# Side-chain edits in a minibinder against a Biomphalaria cystatin domain-containing protein

The target was a cystatin domain-containing protein from the snail Biomphalaria. The modelled site comprised its N-terminal segment, a largely hydrophobic strand and loop, and a patch bearing proline and tyrosine.

Target sequence: MSVPGGLSELKDADEEVRNLIKQVRDDLESRVGTTFTIYEAVSFKTQVVAGLNFFIKIQIEVDIYIHVRIFRPLPYEQTGPEVVSFQLNKSKNDEIEYF

Starting minibinder, 65 residues: SNFSAKERAFLRYMIIVLEHVLDGTLSAEEAYEYFEEYGKPASEELRELIIEIFEERGVDLSAFQ

This is the structural model for those sequences.
Amino acid sequence: MSVPGGLSELKDADEEVRNLIKQVRDDLESRVGTTFTIYEAVSFKTQVVAGLNFFIKIQIEVDIYIHVRIFRPLPYEQTGPEVVSFQLNKSKNDEIEYF
Amino acid sequence: SNFSAKERAFLRYMIIVLEHVLDGTLSAEEAYEYFEEYGKPASEELRELIIEIFEERGVDLSAFQ
């Protein structure tokens, strides 16, 4: 079993999450292999680790969403946030689950 | 504010940790471990504030020392 802690309840995107996905946009587009014309954080869940895992629903087209897992290290660490994994072709109401 | 940008970020991190404890998705002991290990660079003033915030919500971080 891969997850010792649980995911939070779902939260609407806020300024913190919008800034987070802005920081990783170039890396995410490169890894997905496309440039996004829509790029809007919708909602997210967190998991506490040594830092935070953010599981974020991002709208990339009118009816197409992705879920992205981003690790944000602790504030005193020297590294920035990292795209860990992502799930393509999500719908607006697909639940954010651990991945 | 009297706190540095990194201290404010650590405070925000610990508030999220508290939310997980209150929701049952993290134990108070795990929260204490993150507070102790990863809060070492934080000022004593910040650490005392975090303890107070947790206590106001019914979580006693000092119980795990």

The binder's first helix supplied most of the starting contacts, reaching from target Pro75 and Tyr76 across Val48 and Leu52 to Ser8 and Lys11. Its second helix and adjoining loops supplied the rest. All structures and outcomes were computed, and none was confirmed by experiment. Each trial was compared with the parent sequence, meaning the best design at that point.

## Trial 1: Tyr38Arg + Pro41Trp

Predicted binding by the Tyr38Arg + Pro41Trp variant resembled that of the parent sequence. In helix 2, Tyr38 had contacted target Ala50 and Leu74, whereas arginine contacted Leu74 and Tyr76. Tryptophan at loop position 41 lay against target Tyr76, as proline had. Binder Arg12 gained a salt bridge to target Glu16, but binder Phe10 lost target Tyr76. Gains and losses may have cancelled, and neither edit was kept.

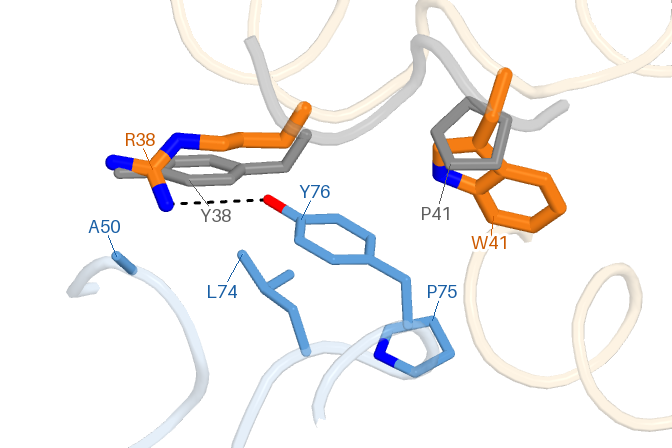
Tyr38Arg + Pro41Trp, with old side chains in gray, new ones in orange and target Ala50, Leu74, Pro75 and Tyr76 in blue. Each close-up shows one of several predicted models, with close polar atoms joined by dashes; the text follows the consensus of the predictions, so the two can differ.

## Trial 2: Arg12Asn

With Arg12Asn, the binder was predicted to hold the target about as tightly as the parent sequence did. This helix 1 arginine had only grazed target Glu16, and asparagine grazed Glu16 and Arg72. There was apparently little to lose in this background, and arginine stayed.

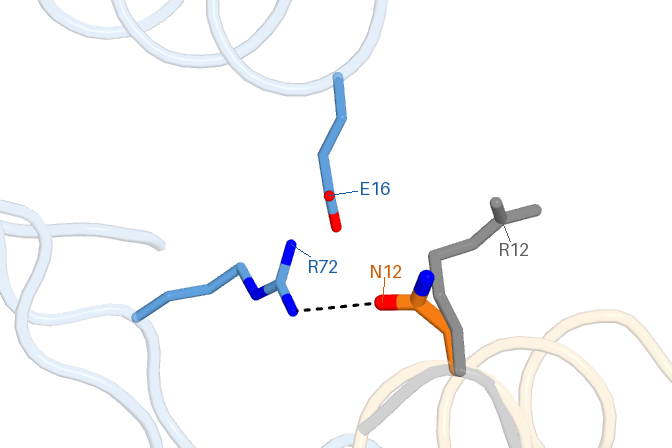
Arg12Asn beside target Glu16 and Arg72.

## Trial 3: Lys6Leu

With Lys6Leu installed, the design was expected to be a superior binder. In helix 1, lysine had rested against target Tyr76, and leucine reached both Tyr76 and Gln78. An uncharged, branched side chain plausibly suited the aromatic ring better. Binder Arg12 also formed a salt bridge with target Glu16, and binder His20 met target Gln47, although both contacts had appeared in trial 1 without net benefit. Lys6Leu was carried forward.

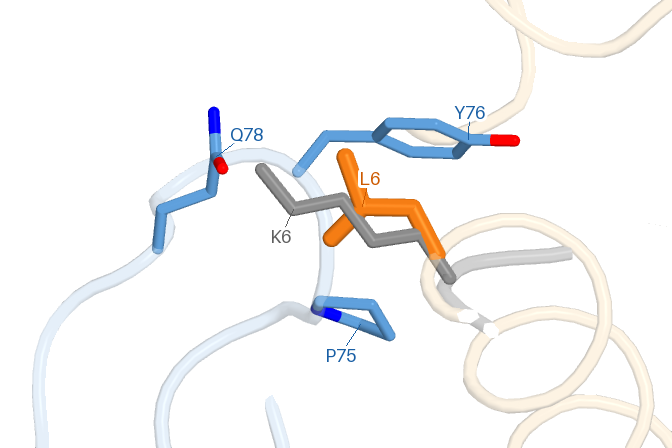
Lys6Leu beside target Pro75, Tyr76 and Gln78.

## Trial 4: Ile16Val + Thr25His

Ile16Val + Thr25His was predicted to leave the binder far less able to bind. The smaller valine in helix 1 still touched target Leu52. Histidine at loop position 25 kept the backbone hydrogen bond to target Gly6 and added packing and a hydrogen bond with Leu7. However, binder Arg12 lost its salt bridge, and binder His20 lost a hydrogen bond to target Gly6. These losses may have outweighed the additions, but neither edit could be blamed alone. Both were dropped.

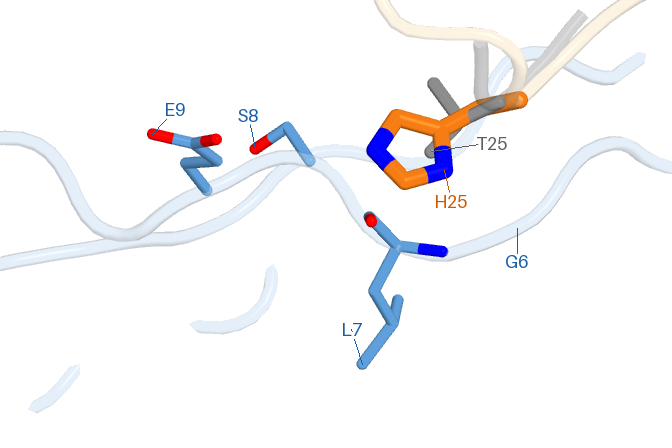
Thr25His beside target Gly6, Leu7, Ser8 and Glu9.

## Trial 5: His20Asp

According to the model, His20Asp likely diminished binding greatly. From helix 1, histidine had hydrogen-bonded to target Thr46 and the Gly6 backbone while lying against Ser8, Gln47 and Val48. Aspartate merely brushed Ser8 and Val48. It was probably too short to span these partners, and its charge would be costly to bury. Histidine was retained.

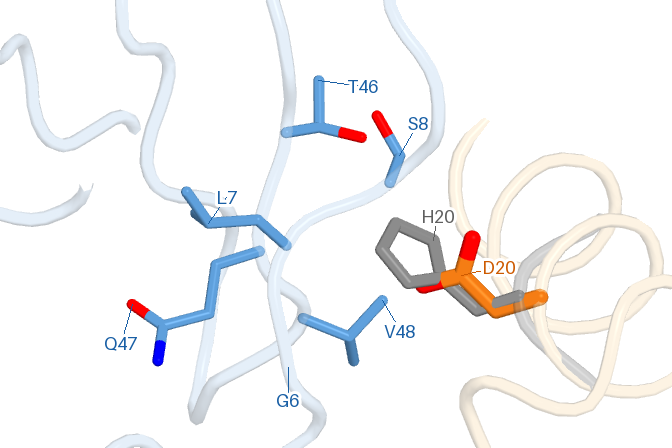
His20Asp among target Gly6, Ser8, Thr46, Gln47 and Val48.

## Trial 6: Thr25Asp

For Thr25Asp, computed binding to the target worsened. Both loop residues touched target Gly6 and made the same backbone-to-backbone hydrogen bond, so local contacts did not explain the decline. The added charge or the loss of binder Arg12's salt bridge may have contributed. The edit was discarded.

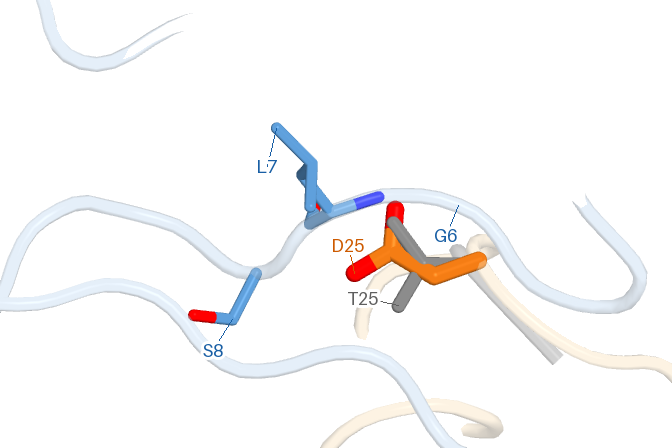
Thr25Asp beside target Gly6, Leu7 and Ser8.

## Trial 7: Glu36Asp + Ile53Val

Predicted binding by the Glu36Asp + Ile53Val variant surpassed that of the parent sequence. Neither position, in helices 2 and 3 respectively, contacted the target consistently before or after. Elsewhere, binder Arg12 and Tyr13 gained packing against target Glu16 and Pro75, respectively. The shorter side chains may have adjusted how helix 1 sat, although their separate roles were unresolved. Both edits entered the parent sequence.

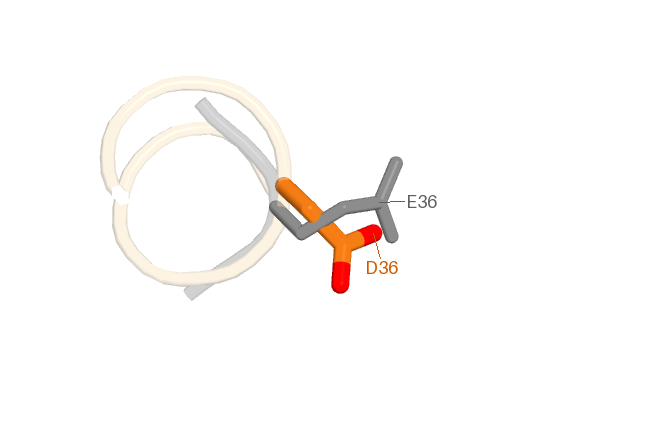
Glu36Asp, with no target residue near enough to be drawn.

## Trial 8: His20Asn

With His20Asn, the binder was predicted to hold the target more loosely. Asparagine preserved a hydrogen bond to target Thr46 and contact with Val48, but gave up histidine's contacts with Ser8 and Gln47 and its bond to the Thr46 backbone. A polar group apparently replaced only part of what the ring supplied. The edit was not kept.

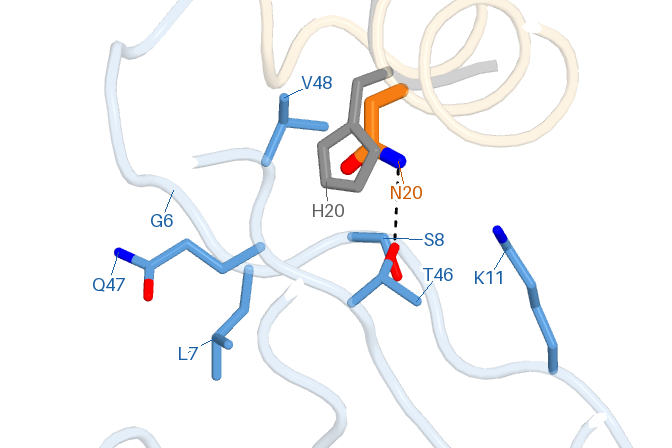
His20Asn among target Ser8, Lys11, Thr46, Gln47 and Val48.

## Trial 9: Pro41Phe

With Pro41Phe installed, the design was expected to be an inferior binder. Phenylalanine still met target Tyr76 from the loop, and binder Tyr38 joined it there. However, binder Phe10 lost target Pro75 and Tyr76, and binder Leu6 lost target Gln78. The new ring may have competed with helix 1 for this patch, though bulk alone was an incomplete explanation, since tryptophan had been tolerated alongside Tyr38Arg. Proline stayed.

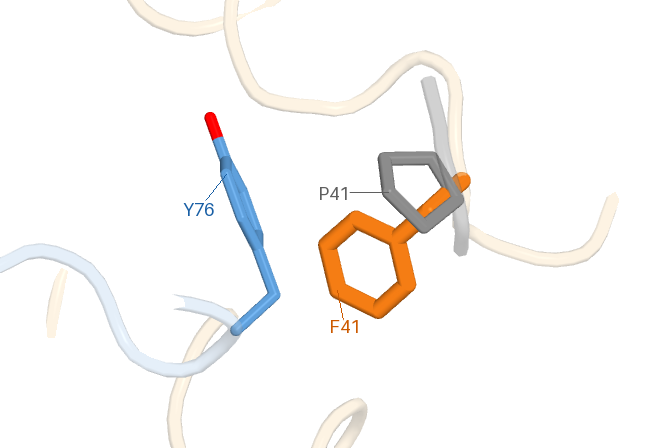
Pro41Phe beside target Tyr76.

## Trial 10: Thr25Phe

Thr25Phe was predicted to leave the binder less able to bind. Phenylalanine kept the backbone bond to target Gly6 and spread onto Leu7 and Ser8, while binder Arg12 and Tyr13 lost the packing gained in trial 7. Every variant at position 25 had thus lost some Arg12 contact, suggesting that this loop influenced the seating of helix 1. Threonine was retained.

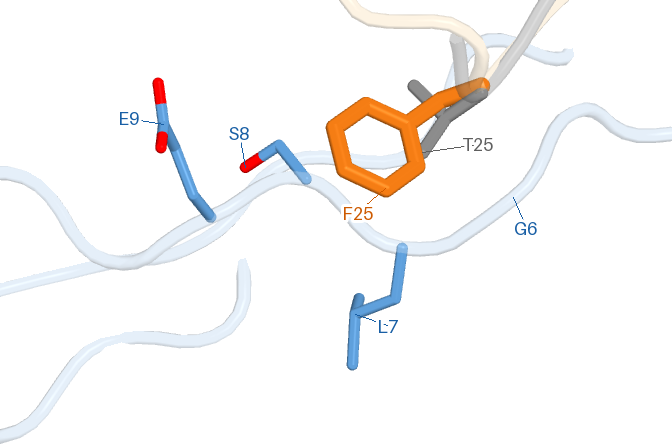
Thr25Phe beside target Gly6, Leu7, Ser8 and Glu9.

## Trial 11: Leu6His + Glu33Leu

According to the model, Leu6His + Glu33Leu likely weakened binding severely. Histidine kept contact with target Tyr76 and hydrogen-bonded to the Pro75 backbone but no longer reached Gln78, and binder Tyr13 lost target Pro75. Position 33 in helix 2 only skimmed the target's N-terminus with either residue. Losing leucine's nonpolar packing at position 6 was a plausible cause, but it was not isolated. Both edits were dropped.

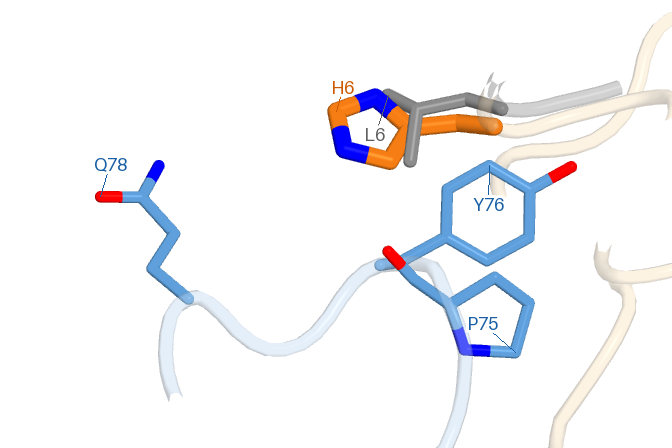
Leu6His beside target Pro75, Tyr76 and Gln78.

## Trial 12: Phe10Ser + Arg12Pro

For Phe10Ser + Arg12Pro, computed binding became far worse. Binder Phe10 had covered target Pro75 and Tyr76, and Arg12 had paired with target Glu16. The variant could not be placed reliably, so its contacts were unknown. Serine removed an aromatic surface and proline tends to break helices, so either could have undermined helix 1. Neither was kept.

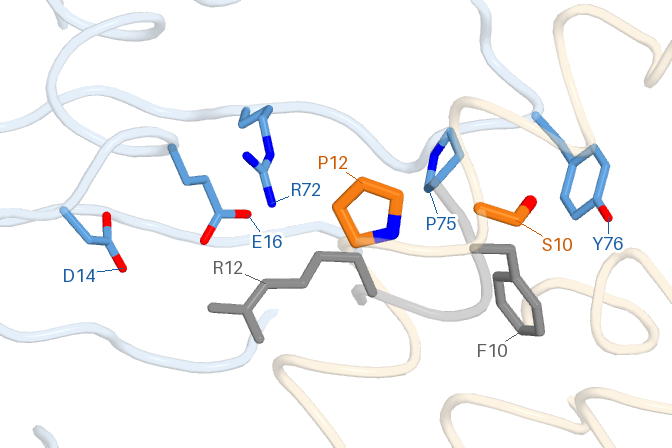
Phe10Ser + Arg12Pro laid onto the earlier design's pose, near target Glu16, Arg72, Pro75 and Tyr76.

## Trial 13: His20Phe

Predicted binding by the His20Phe variant trailed far behind that of the parent sequence. No dependable arrangement of the complex emerged. Phenylalanine offered a ring but could not reproduce histidine's side-chain hydrogen bonding to target Thr46. Together with the aspartate and asparagine results, this suggested that the position needed both ring packing and polarity. Histidine stayed.

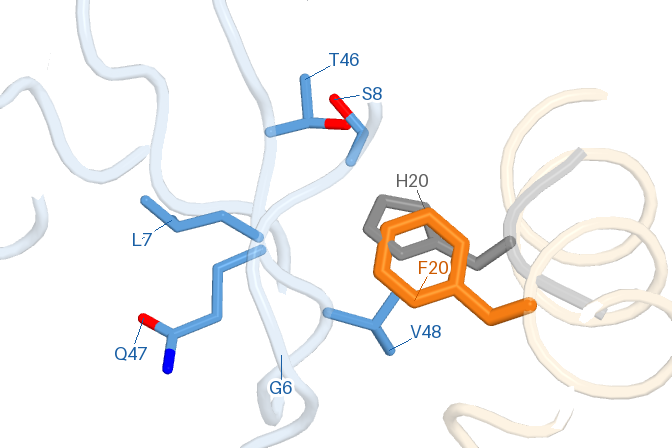
His20Phe with target Gly6, Ser8, Thr46, Gln47 and Val48.

## Trial 14: Ala9Arg + Tyr34Thr

With Ala9Arg + Tyr34Thr, the binder was predicted to hold the target much more loosely. Arginine in helix 1 touched target Pro75, as alanine had, while binder Leu6 lost target Gln78. In helix 2, Tyr34 had contacted target Ser2, Val48 and Val49 and hydrogen-bonded to the Val3 backbone, whereas threonine scarcely reached Met1. Lost packing at position 34 or crowding at position 9 could have been responsible. Both edits were discarded.

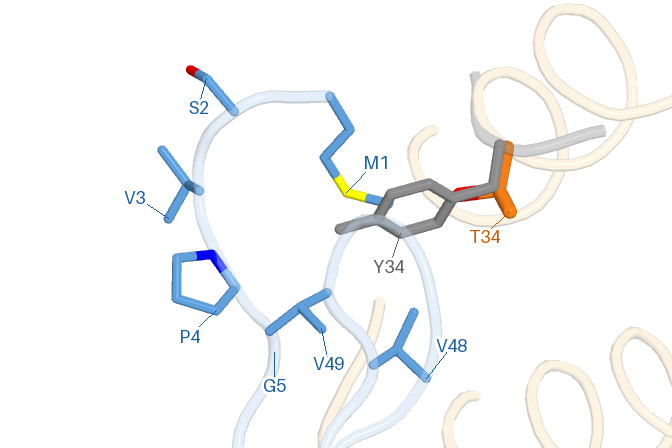
Tyr34Thr near target Met1, Ser2, Val3, Val48 and Val49.

## Trial 15: Glu7Ser

With Glu7Ser installed, the design was expected to be a roughly equivalent binder. Both residues made only glancing contact with target Tyr76 from helix 1, consistent with a peripheral position whose charge mattered little. The parent sequence was unchanged.

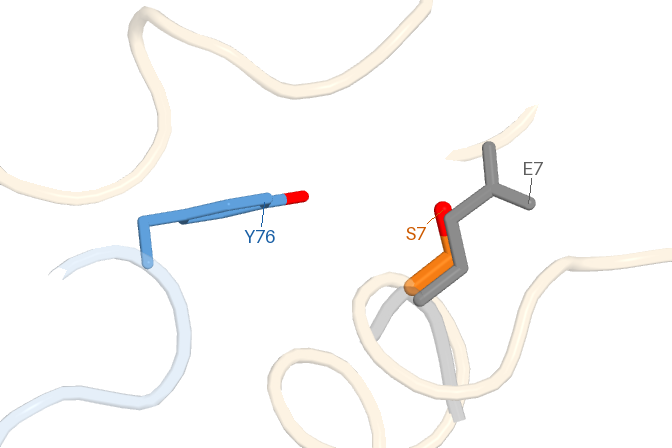
Glu7Ser near target Tyr76.

## Trial 16: Ala9Gly

Ala9Gly was predicted to leave the binder about as able to bind as before. Removing the methyl group reduced contact with target Pro75, and binder Phe10 and Tyr13 also lost their packing there. The contacts did not explain why this was tolerated. Alanine was retained.

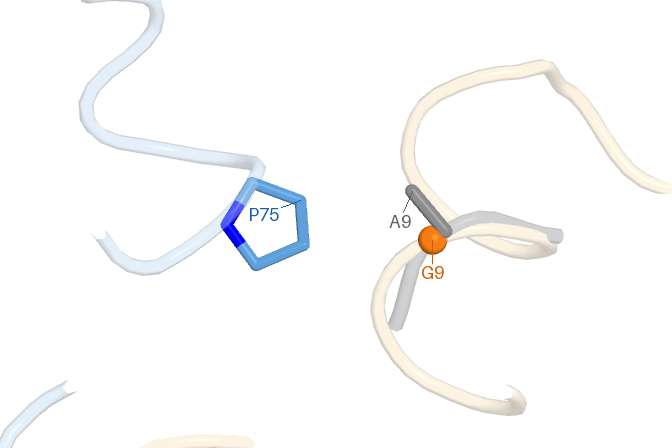
Ala9Gly beside target Pro75.

## Trial 17: Arg12Ala + Ala42Asp

According to the model, Arg12Ala + Ala42Asp likely diminished binding sharply. The variant had no reliable placement on the target. Alanine could not form arginine's salt bridge with target Glu16, and aspartate put a charge at a loop position that had lightly touched target Tyr76. Since Arg12Asn had been neutral in an earlier background, the loss could not simply be assigned to position 12. Neither edit was kept.

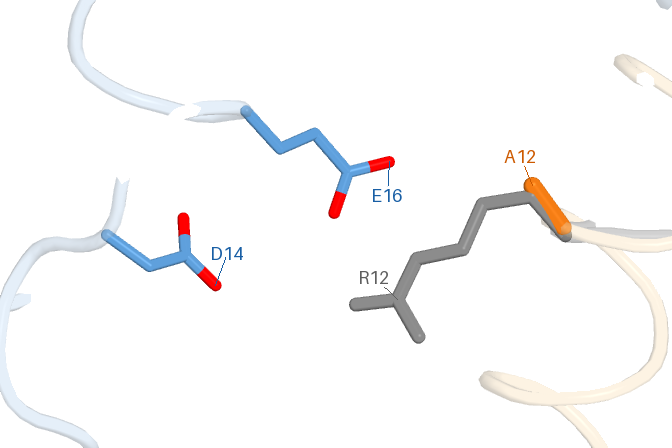
Arg12Ala laid onto the earlier design's pose, near target Asp14 and Glu16.

## Trial 18: Glu30Ala + Tyr34Leu

For Glu30Ala + Tyr34Leu, computed binding to the target improved. In helix 2, Glu30 had only brushed target Val3, whereas alanine settled against Ser2. Leucine exchanged tyrosine's broader contacts and hydrogen bond for packing against target Val3. Binder Tyr13 gained a hydrogen bond to the target Gly51 backbone and lost contact with Leu52. Two smaller, nonpolar, helix-favoring residues may have accommodated the target's N-terminus better. They were tested only together, and both were carried forward.

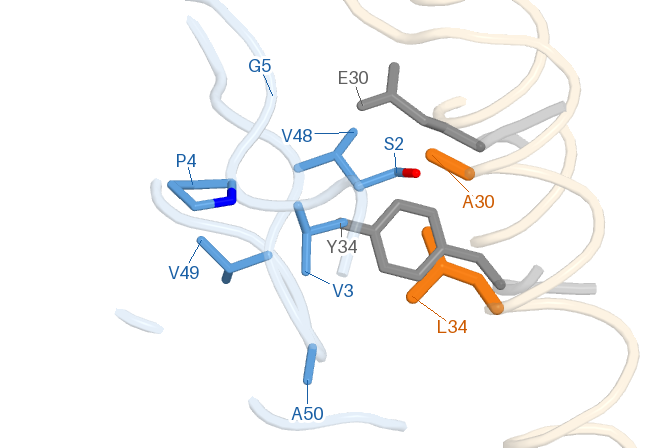
Glu30Ala + Tyr34Leu near target Ser2, Val3, Val48 and Val49.

## Trial 19: Leu34Ile

Predicted binding by the Leu34Ile variant resembled that of the parent sequence. Isoleucine lost leucine's packing against target Val3 and only grazed Val48, suggesting that the Val3 contact was not essential to the preceding gain. Leucine stayed.

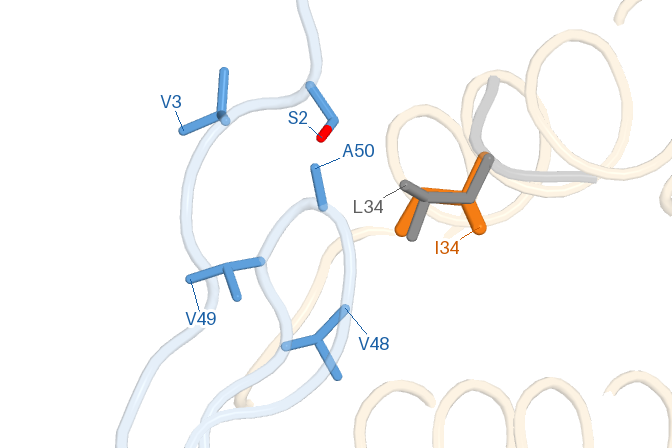
Leu34Ile near target Ser2, Val3, Val48, Val49 and Ala50.

## The design carrying Lys6Leu + Glu30Ala + Tyr34Leu + Glu36Asp + Ile53Val

The best design overall came from trial 18. It was predicted to bind far better than the starting minibinder, and its interface was modelled with confidence.

Final sequence: SNFSALERAFLRYMIIVLEHVLDGTLSAEAAYELFDEYGKPASEELRELIIEVFEERGVDLSAFQ

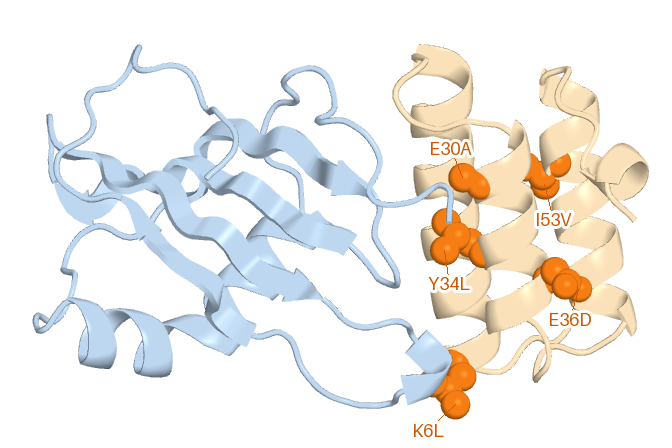
The whole final complex, with the target in pale blue, the binder in pale orange and side chains that differ from the start as orange spheres.

The predictions favored an interface carried by binder helix 1. Histidine at position 20, hydrogen-bonded to target Thr46 and set against Ser8, Gln47 and Val48, outperformed every replacement tried. Around target Pro75 and Tyr76, the favored design presented nonpolar Leu6, Phe10 and Pro41, with a small residue at position 9. Binder Tyr13 bonded to the backbone of target Val49 and Gly51, while binder Ile16, Val17 and Leu26 covered target Leu52 and Val48. Binder Arg12 and Glu19 paired with target Glu16 and Lys11. Positions 13, 17, 19 and 26 were never varied, so their roles rested on modelled contacts alone.

Along the target's N-terminal segment, the predictions favored threonine at binder position 25 and alanine at 30 together with leucine or isoleucine at 34. Away from the interface, they favored the pair Asp36 and Val53. They argued against replacing His20 or Thr25, placing phenylalanine at 41, or combining the loss of Phe10 with a proline in helix 1. Added local contacts did not improve predicted binding when helix 1 lost others in exchange, as at position 25, so the favored binder kept that helix seated across the whole site.